Replacements in a minibinder against a bacterial Big-1 domain-containing protein

The binder covered a surface of exposed strand edges and neighboring nonpolar side chains on its target, a bacterial Big-1 domain-containing protein. All structures were modeled, so every effect on binding described here is a prediction, not a measurement.

Target sequence: MWVALLKPGKYDVIIDMDRDGKYTLGTDYIDAGINSSGQQVKEAGFVVSGTFPPIRLVLSADPPVLNANEQTVILAQVQTNTGLPVPGVTVRFSIIGGQGGQLSADTATTNSGGIAQVNLAATQPNTNLVIQGAVTHEGQSAQAQVDVRVRAFGELQATFR

Starting binder: SPPIYRARPLSVVNIRDKDGKPAARVRVEVDGIIYEGTMKDQDLIRRTRENARLGLPIYLRPQ

Each variant was compared with the parent sequence, the best design up to that point. Residues belong to the binder unless marked as the target's.

1. The first variant combined Tyr35Lys, Leu44Tyr and Leu60Ala. Tyr35 had hydrogen-bonded to the backbone of target Ala4 and Leu6, Leu44 had touched target Val13, Ile15 and Gly45, and Leu60 had met target Tyr11 and Phe46. The set was computed to be strongly unfavorable and was dropped. No reliable pose emerged. Losing the Tyr35 ring or the bulk of Leu60 may have undermined packing, but the effects could not be separated.

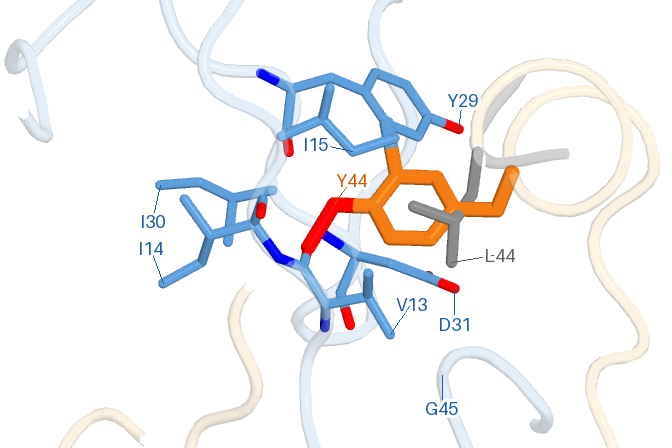
Leu44Tyr near target Val13, Ile15, Tyr29 and Asp31, with the old side chain gray, the new one orange and target residues blue. Here and below, any dashes link polar atoms that lie close in one sampled model; the discussion ignores those that don't recur across predictions.

2. Arg27Phe replaced a residue with no consistent target contact, and Ile33Lys one that rested on target Val3. By the model, this variant was more likely to bind, and it became the parent sequence. Phe27 lay against target Phe52 and Pro87, while Lys33 only grazed target Glu138. Leu10, Val13 and Arg25 also reached target Pro87 or Leu84, suggesting that the gain came from covering a further nonpolar patch.

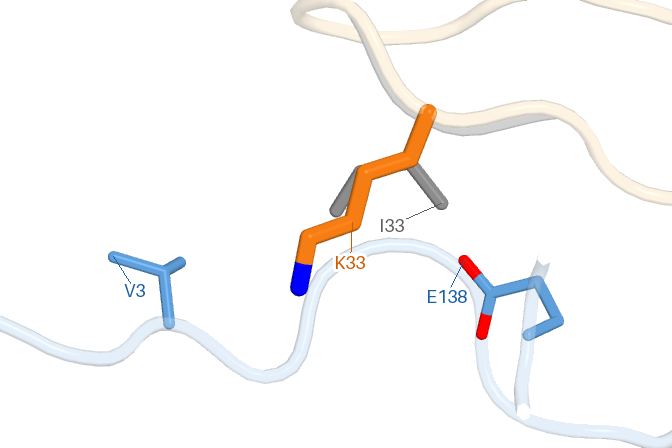
Ile33Lys with target Val3 and Glu138, the old binder superimposed on the new pose.

3. Thr38Val, Arg47Leu and Asn51Tyr came next. Thr38 had paired with the backbone of target Val47, Arg47 had touched target Ile15, Met17 and Tyr29, and Asn51 had skimmed target Ile15 and Arg19. Predicted binding was essentially unchanged, so the parent sequence stayed. Val38 preserved the pairing and Leu47 retained only target Met17. Tyr51 reached target Ile15, Asp16 and Arg19, perhaps offsetting that loss.

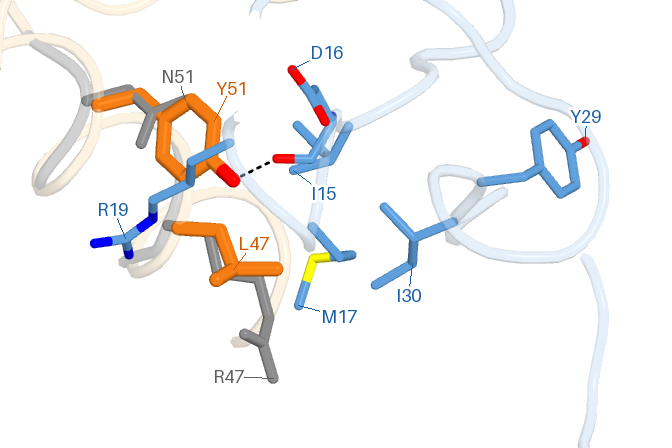
Asn51Tyr and Arg47Leu among target Ile15, Asp16, Met17, Arg19 and Tyr29.

4. Arg25Glu reversed the charge of a strand residue lying against target Leu84. The replacement was computed to be favorable and was kept. Glu25 touched the same leucine, Phe27 added target Val86, and Glu36 regained a hydrogen bond to target Ser49. With no salt bridge at Glu25 to explain the gain, better seating of the neighboring residues was a possible cause.

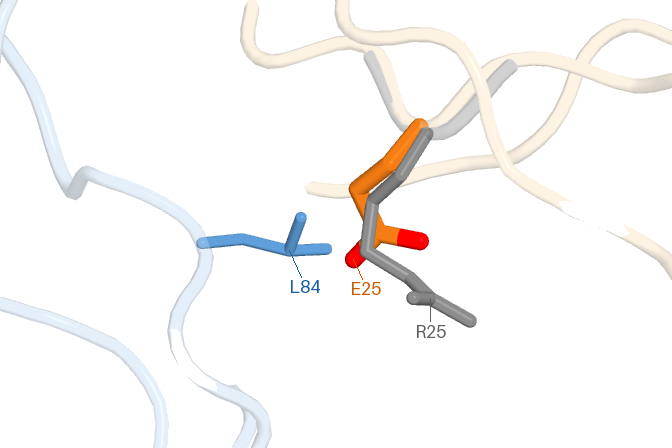
Arg25Glu beside target Leu84.

5. Leu44Glu altered the helix residue over target Val13, Ile15 and Gly45, and Tyr59Leu a strand residue paired with target Ile14. The model found binding about as likely as before, and neither was retained. Leu59 kept the pairing. Glu44 hydrogen-bonded to the backbone of target Gly45 but approached the like-charged target Asp31, effects that may have canceled.

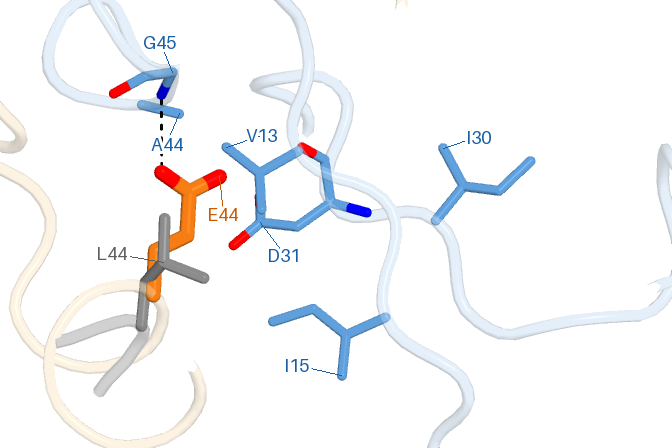
Leu44Glu near target Val13, Ile15, Asp31, Ala44 and Gly45.

6. Asp31Pro changed a loop residue without a lasting target contact, while Tyr59Glu removed the ring beside target Ile14. The pair was computed to be neutral and was set aside. Pro31 made no steady contact either. Glu59 still paired with and touched target Ile14, as expected if the backbone mattered most here.

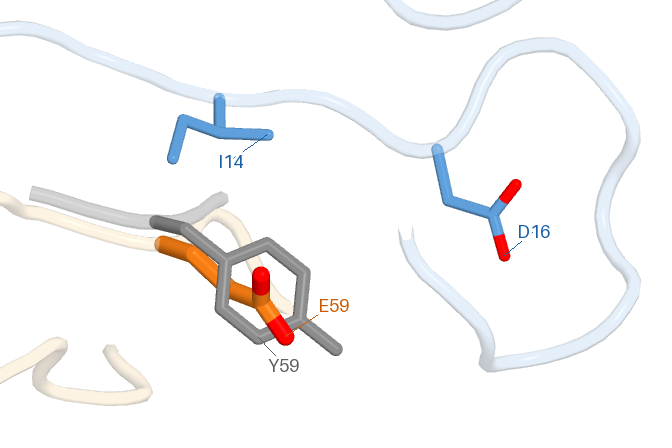
Tyr59Glu with target Ile14 and Asp16.

7. Leu56Ile, in a loop with no persistent contact, accompanied Tyr59His, again opposite target Ile14. Predicted binding hardly moved, leaving the parent sequence in place. Ile56 reached target Arg19 and His59 maintained the strand pairing, further evidence that position 59 accepted varied side chains.

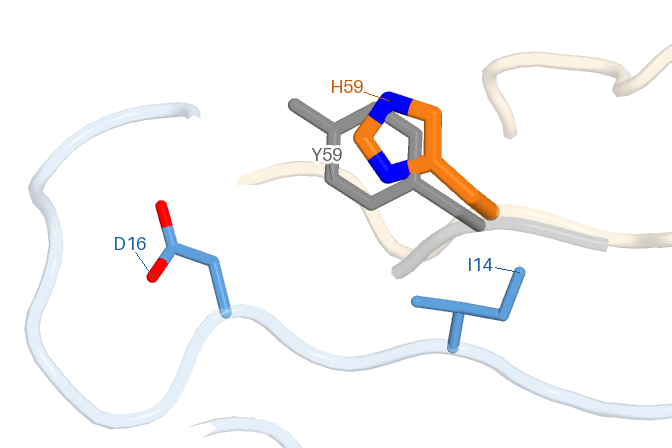
Tyr59His with target Ile14 and Asp16.

8. Phe27His and Glu36Gln were tested together. Phe27 had covered target Phe52, Val86 and Pro87, and Glu36 had bonded to target Ser49 and touched target Phe52 and Pro53. The variant was less likely to bind, by the model, and was rejected. His27 shifted to target Pro53 and Leu84, while Gln36 kept its backbone pairing but left target Phe52. The smaller, more polar histidine probably covered this nonpolar patch poorly, though Gln36 may have contributed.

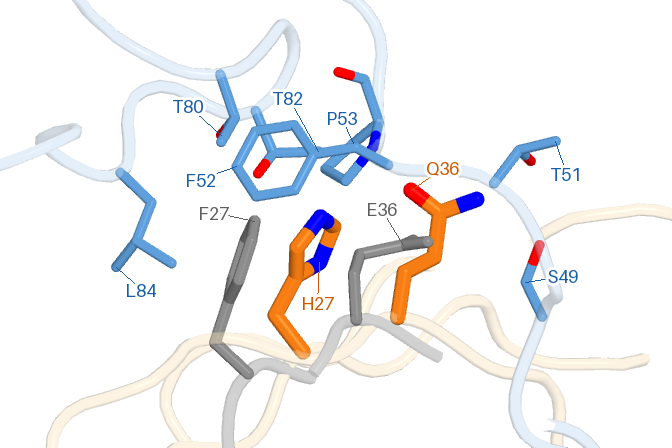
Glu36Gln and Phe27His near target Ser49, Phe52, Pro53 and Leu84.

9. Val30Met lengthened a side chain that just reached target Leu6, and Arg61Ile removed one that formed salt bridges with target Asp12 and Asp31. No appreciable change was computed, and the parent sequence stood. Met30 spread over target Ala4, Leu5 and Leu6, and Ile61 kept the backbone pairing with target Asp12 while touching target Ile14. Added packing may have balanced the lost charge pairs.

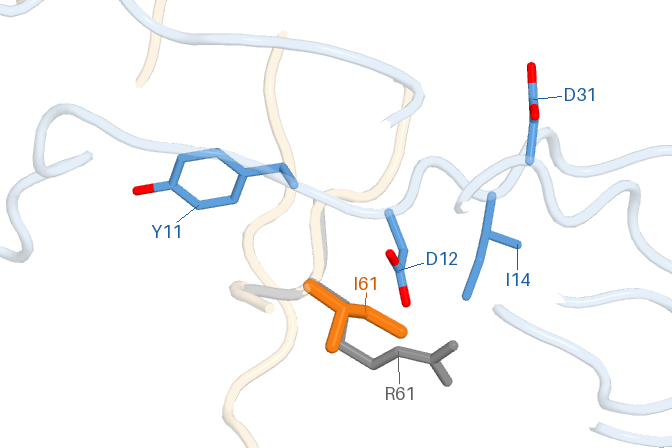
Arg61Ile among target Tyr11, Asp12, Ile14 and Asp31.

10. Leu56Phe put a ring at a loop position that had no stable target contact. By the model it made no real difference, and it was not adopted. Like isoleucine earlier, Phe56 leaned on target Arg19, a contact that apparently offered little.

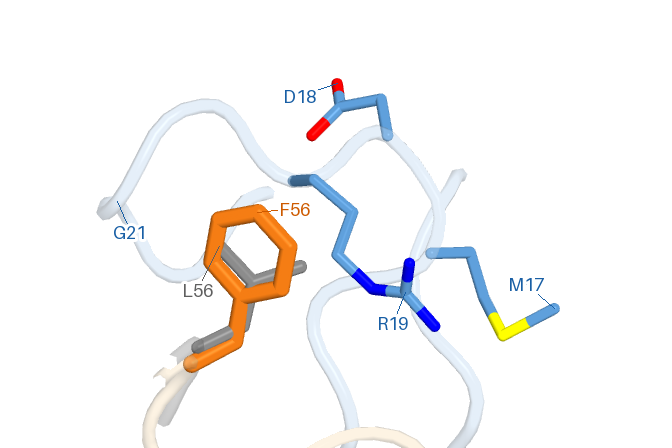
Leu56Phe near target Met17, Asp18, Arg19 and Gly21.

11. Leu10Val shortened a side chain on target Pro87, and Lys33Ile replaced the salt-bridge partner of target Glu138. Together they were computed to be unfavorable and were discarded. Val10 still met target Pro87 and added target Ser112, whereas Ile33 scarcely reached target Glu138. The missing charge pair was a plausible cause, but the shorter valine could not be excluded.

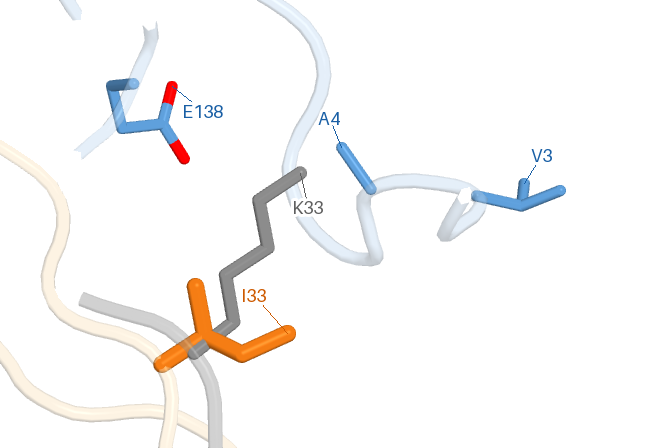
Lys33Ile with target Val3, Ala4 and Glu138.

12. This variant carried Ile34Asn, Glu36Leu and Leu44His. Ile34 had touched target Gly88 and His137, Glu36 target Ser49, Phe52 and Pro53, and Leu44 target Val13, Ile15 and Gly45. Binding became less likely, by the model, so the parent sequence remained. Leu36 added target Leu84, but Asn34 lost target Gly88, and His44 traded target Ile15 for backbone hydrogen bonds to target Asp31 and Ala32. Thinner packing at 34 or 44 may have outweighed the gains.

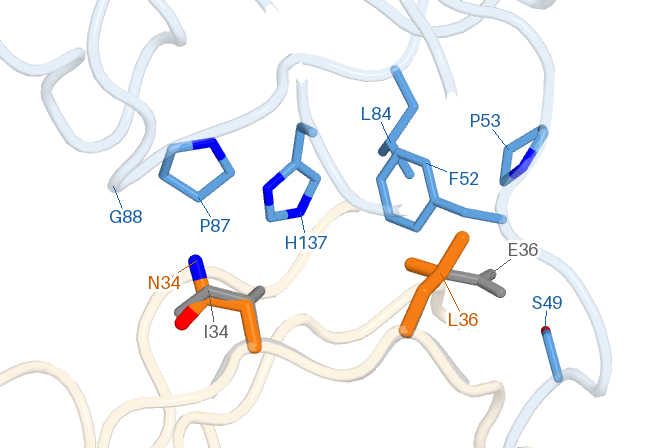
Glu36Leu and Ile34Asn near target Ser49, Phe52, Pro53, Leu84, Gly88 and His137.

13. Glu36Leu, at the strand residue bonded to target Ser49, was paired with Pro62Ala, beside target Tyr11. The combination was computed to be favorable and was carried forward. Leu36 kept the backbone pairing and lay on target Ser49 and Pro53, and Ala62 stayed against target Tyr11. Ser11 and Ile15 newly engaged target Pro85 and Thr82, respectively, although the Lys33 salt bridge disappeared. Leucine may have suited these nonpolar surroundings better than glutamate, but neither replacement was tested alone.

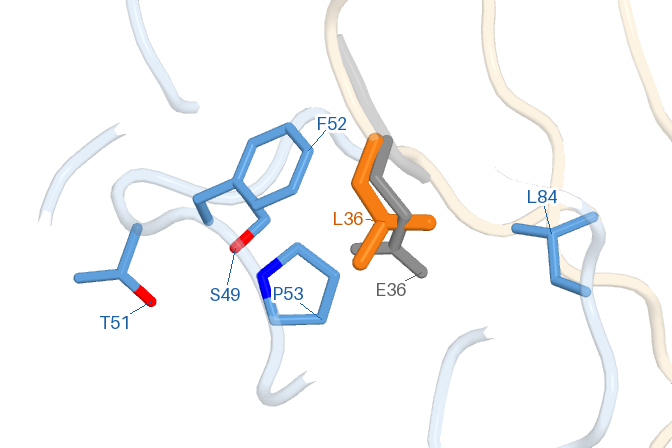
Glu36Leu beside target Ser49, Thr51, Phe52, Pro53 and Leu84.

14. Glu25Arg, Phe27Arg and Asp43Glu followed. Glu25 had hydrogen-bonded to target Thr82, Phe27 had nestled among target Phe52, Pro53, Thr80 and Leu84 through Pro87, and Asp43 had brushed target Tyr29. The model made this variant far less likely to bind, and it was abandoned. Arg25 held no steady contact, Glu43 remained peripheral, and Arg27 formed a salt bridge with target Glu138. Leu10 and Ser11 also lost their hold. Vacating the nonpolar patch probably cost much more than the charge pair returned.

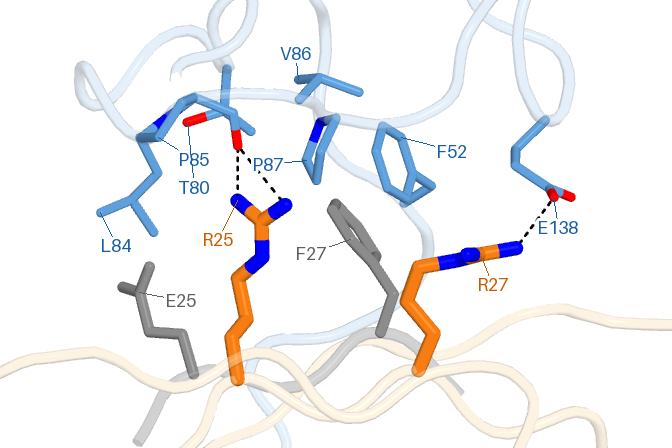
Phe27Arg and Glu25Arg with target Phe52, Thr80, Leu84 through Pro87, and Glu138.

15. Val30Leu, Leu44Tyr and Ala62Gln were combined. Val30 had grazed target Leu6, Leu44 had touched target Val13, Ile15, Tyr29 and Gly45, and Ala62 had met target Tyr11. The set was computed to be favorable and became the parent sequence. Leu30 rested on target Leu5 and Leu6, Tyr44 on target Ile15, Tyr29 and Asp31, and Gln62 on target Tyr11. Larger side chains may have filled the interface better. Tyr44's presence here suggested that the first variant had suffered mainly from Tyr35Lys, Leu60Ala or both.

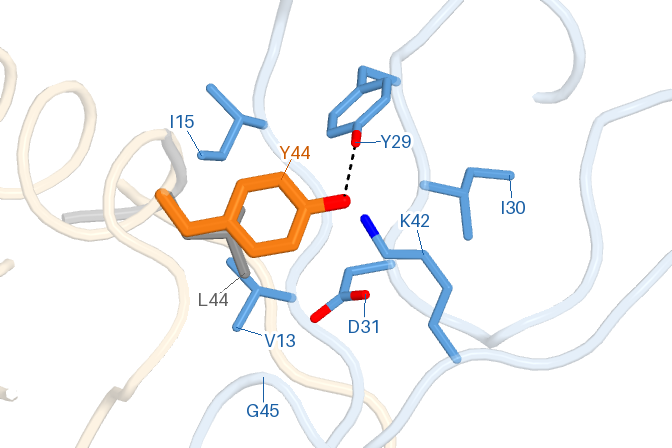
Leu44Tyr among target Val13, Ile15, Tyr29, Asp31 and Gly45.

16. Leu60Ile changed the branching of a side chain surrounded by target Leu6, Tyr11, Val13 and Phe46. Predicted binding stayed level, and leucine was retained. Ile60 touched the same residues, suggesting that nonpolar bulk mattered more than exact shape.

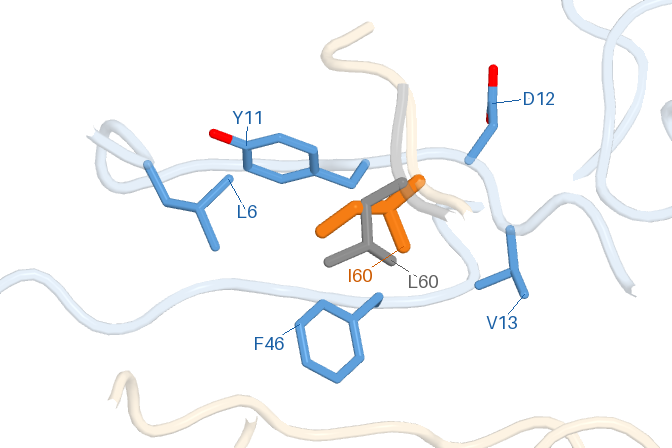
Leu60Ile among target Leu6, Tyr11, Val13 and Phe46.

The best design was variant 15, which carried Arg25Glu, Arg27Phe, Val30Leu, Ile33Lys, Glu36Leu, Leu44Tyr and Pro62Gln. By the model, it was far more likely to bind than the starting binder, and its interface was predicted with confidence.

Final binder: SPPIYRARPLSVVNIRDKDGKPAAEVFVELDGKIYLGTMKDQDYIRRTRENARLGLPIYLRQQ

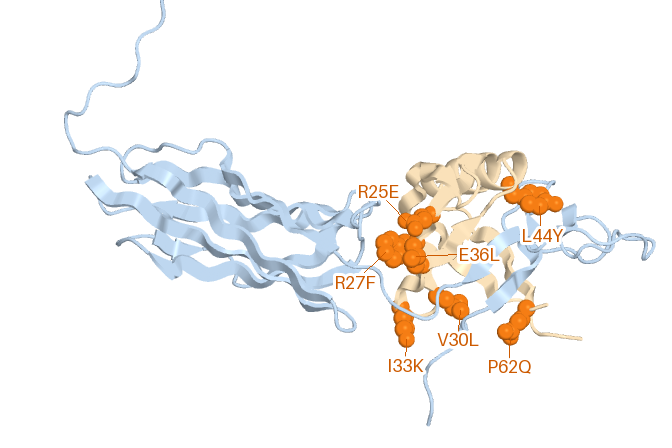
The final complex, with the target pale blue, the binder pale orange and side chains that differ from the start as orange spheres.

The predictions favored a binder that paired with both exposed strand edges: positions 36 and 38 with target Ser49 and Val47, and positions 59, 61 and 63 with target Ile14, Asp12 and Lys10. Nonpolar side chains at 26, 28, 39, 58 and 60 covered target Phe46, with leucine or isoleucine serving at 60, while Tyr35 bonded to the backbone around target Leu6. Phenylalanine at 27 filled the patch between target Phe52 and Pro87, supported by glutamate rather than arginine at 25. Leucine at 30 and 36 and tyrosine at 44 belonged to favorable combinations, whereas positions 56 and 59 tolerated variety. The model argued against histidine or arginine at 27 and against losing Tyr35 and Leu60 together, though those warnings came from variants with several replacements.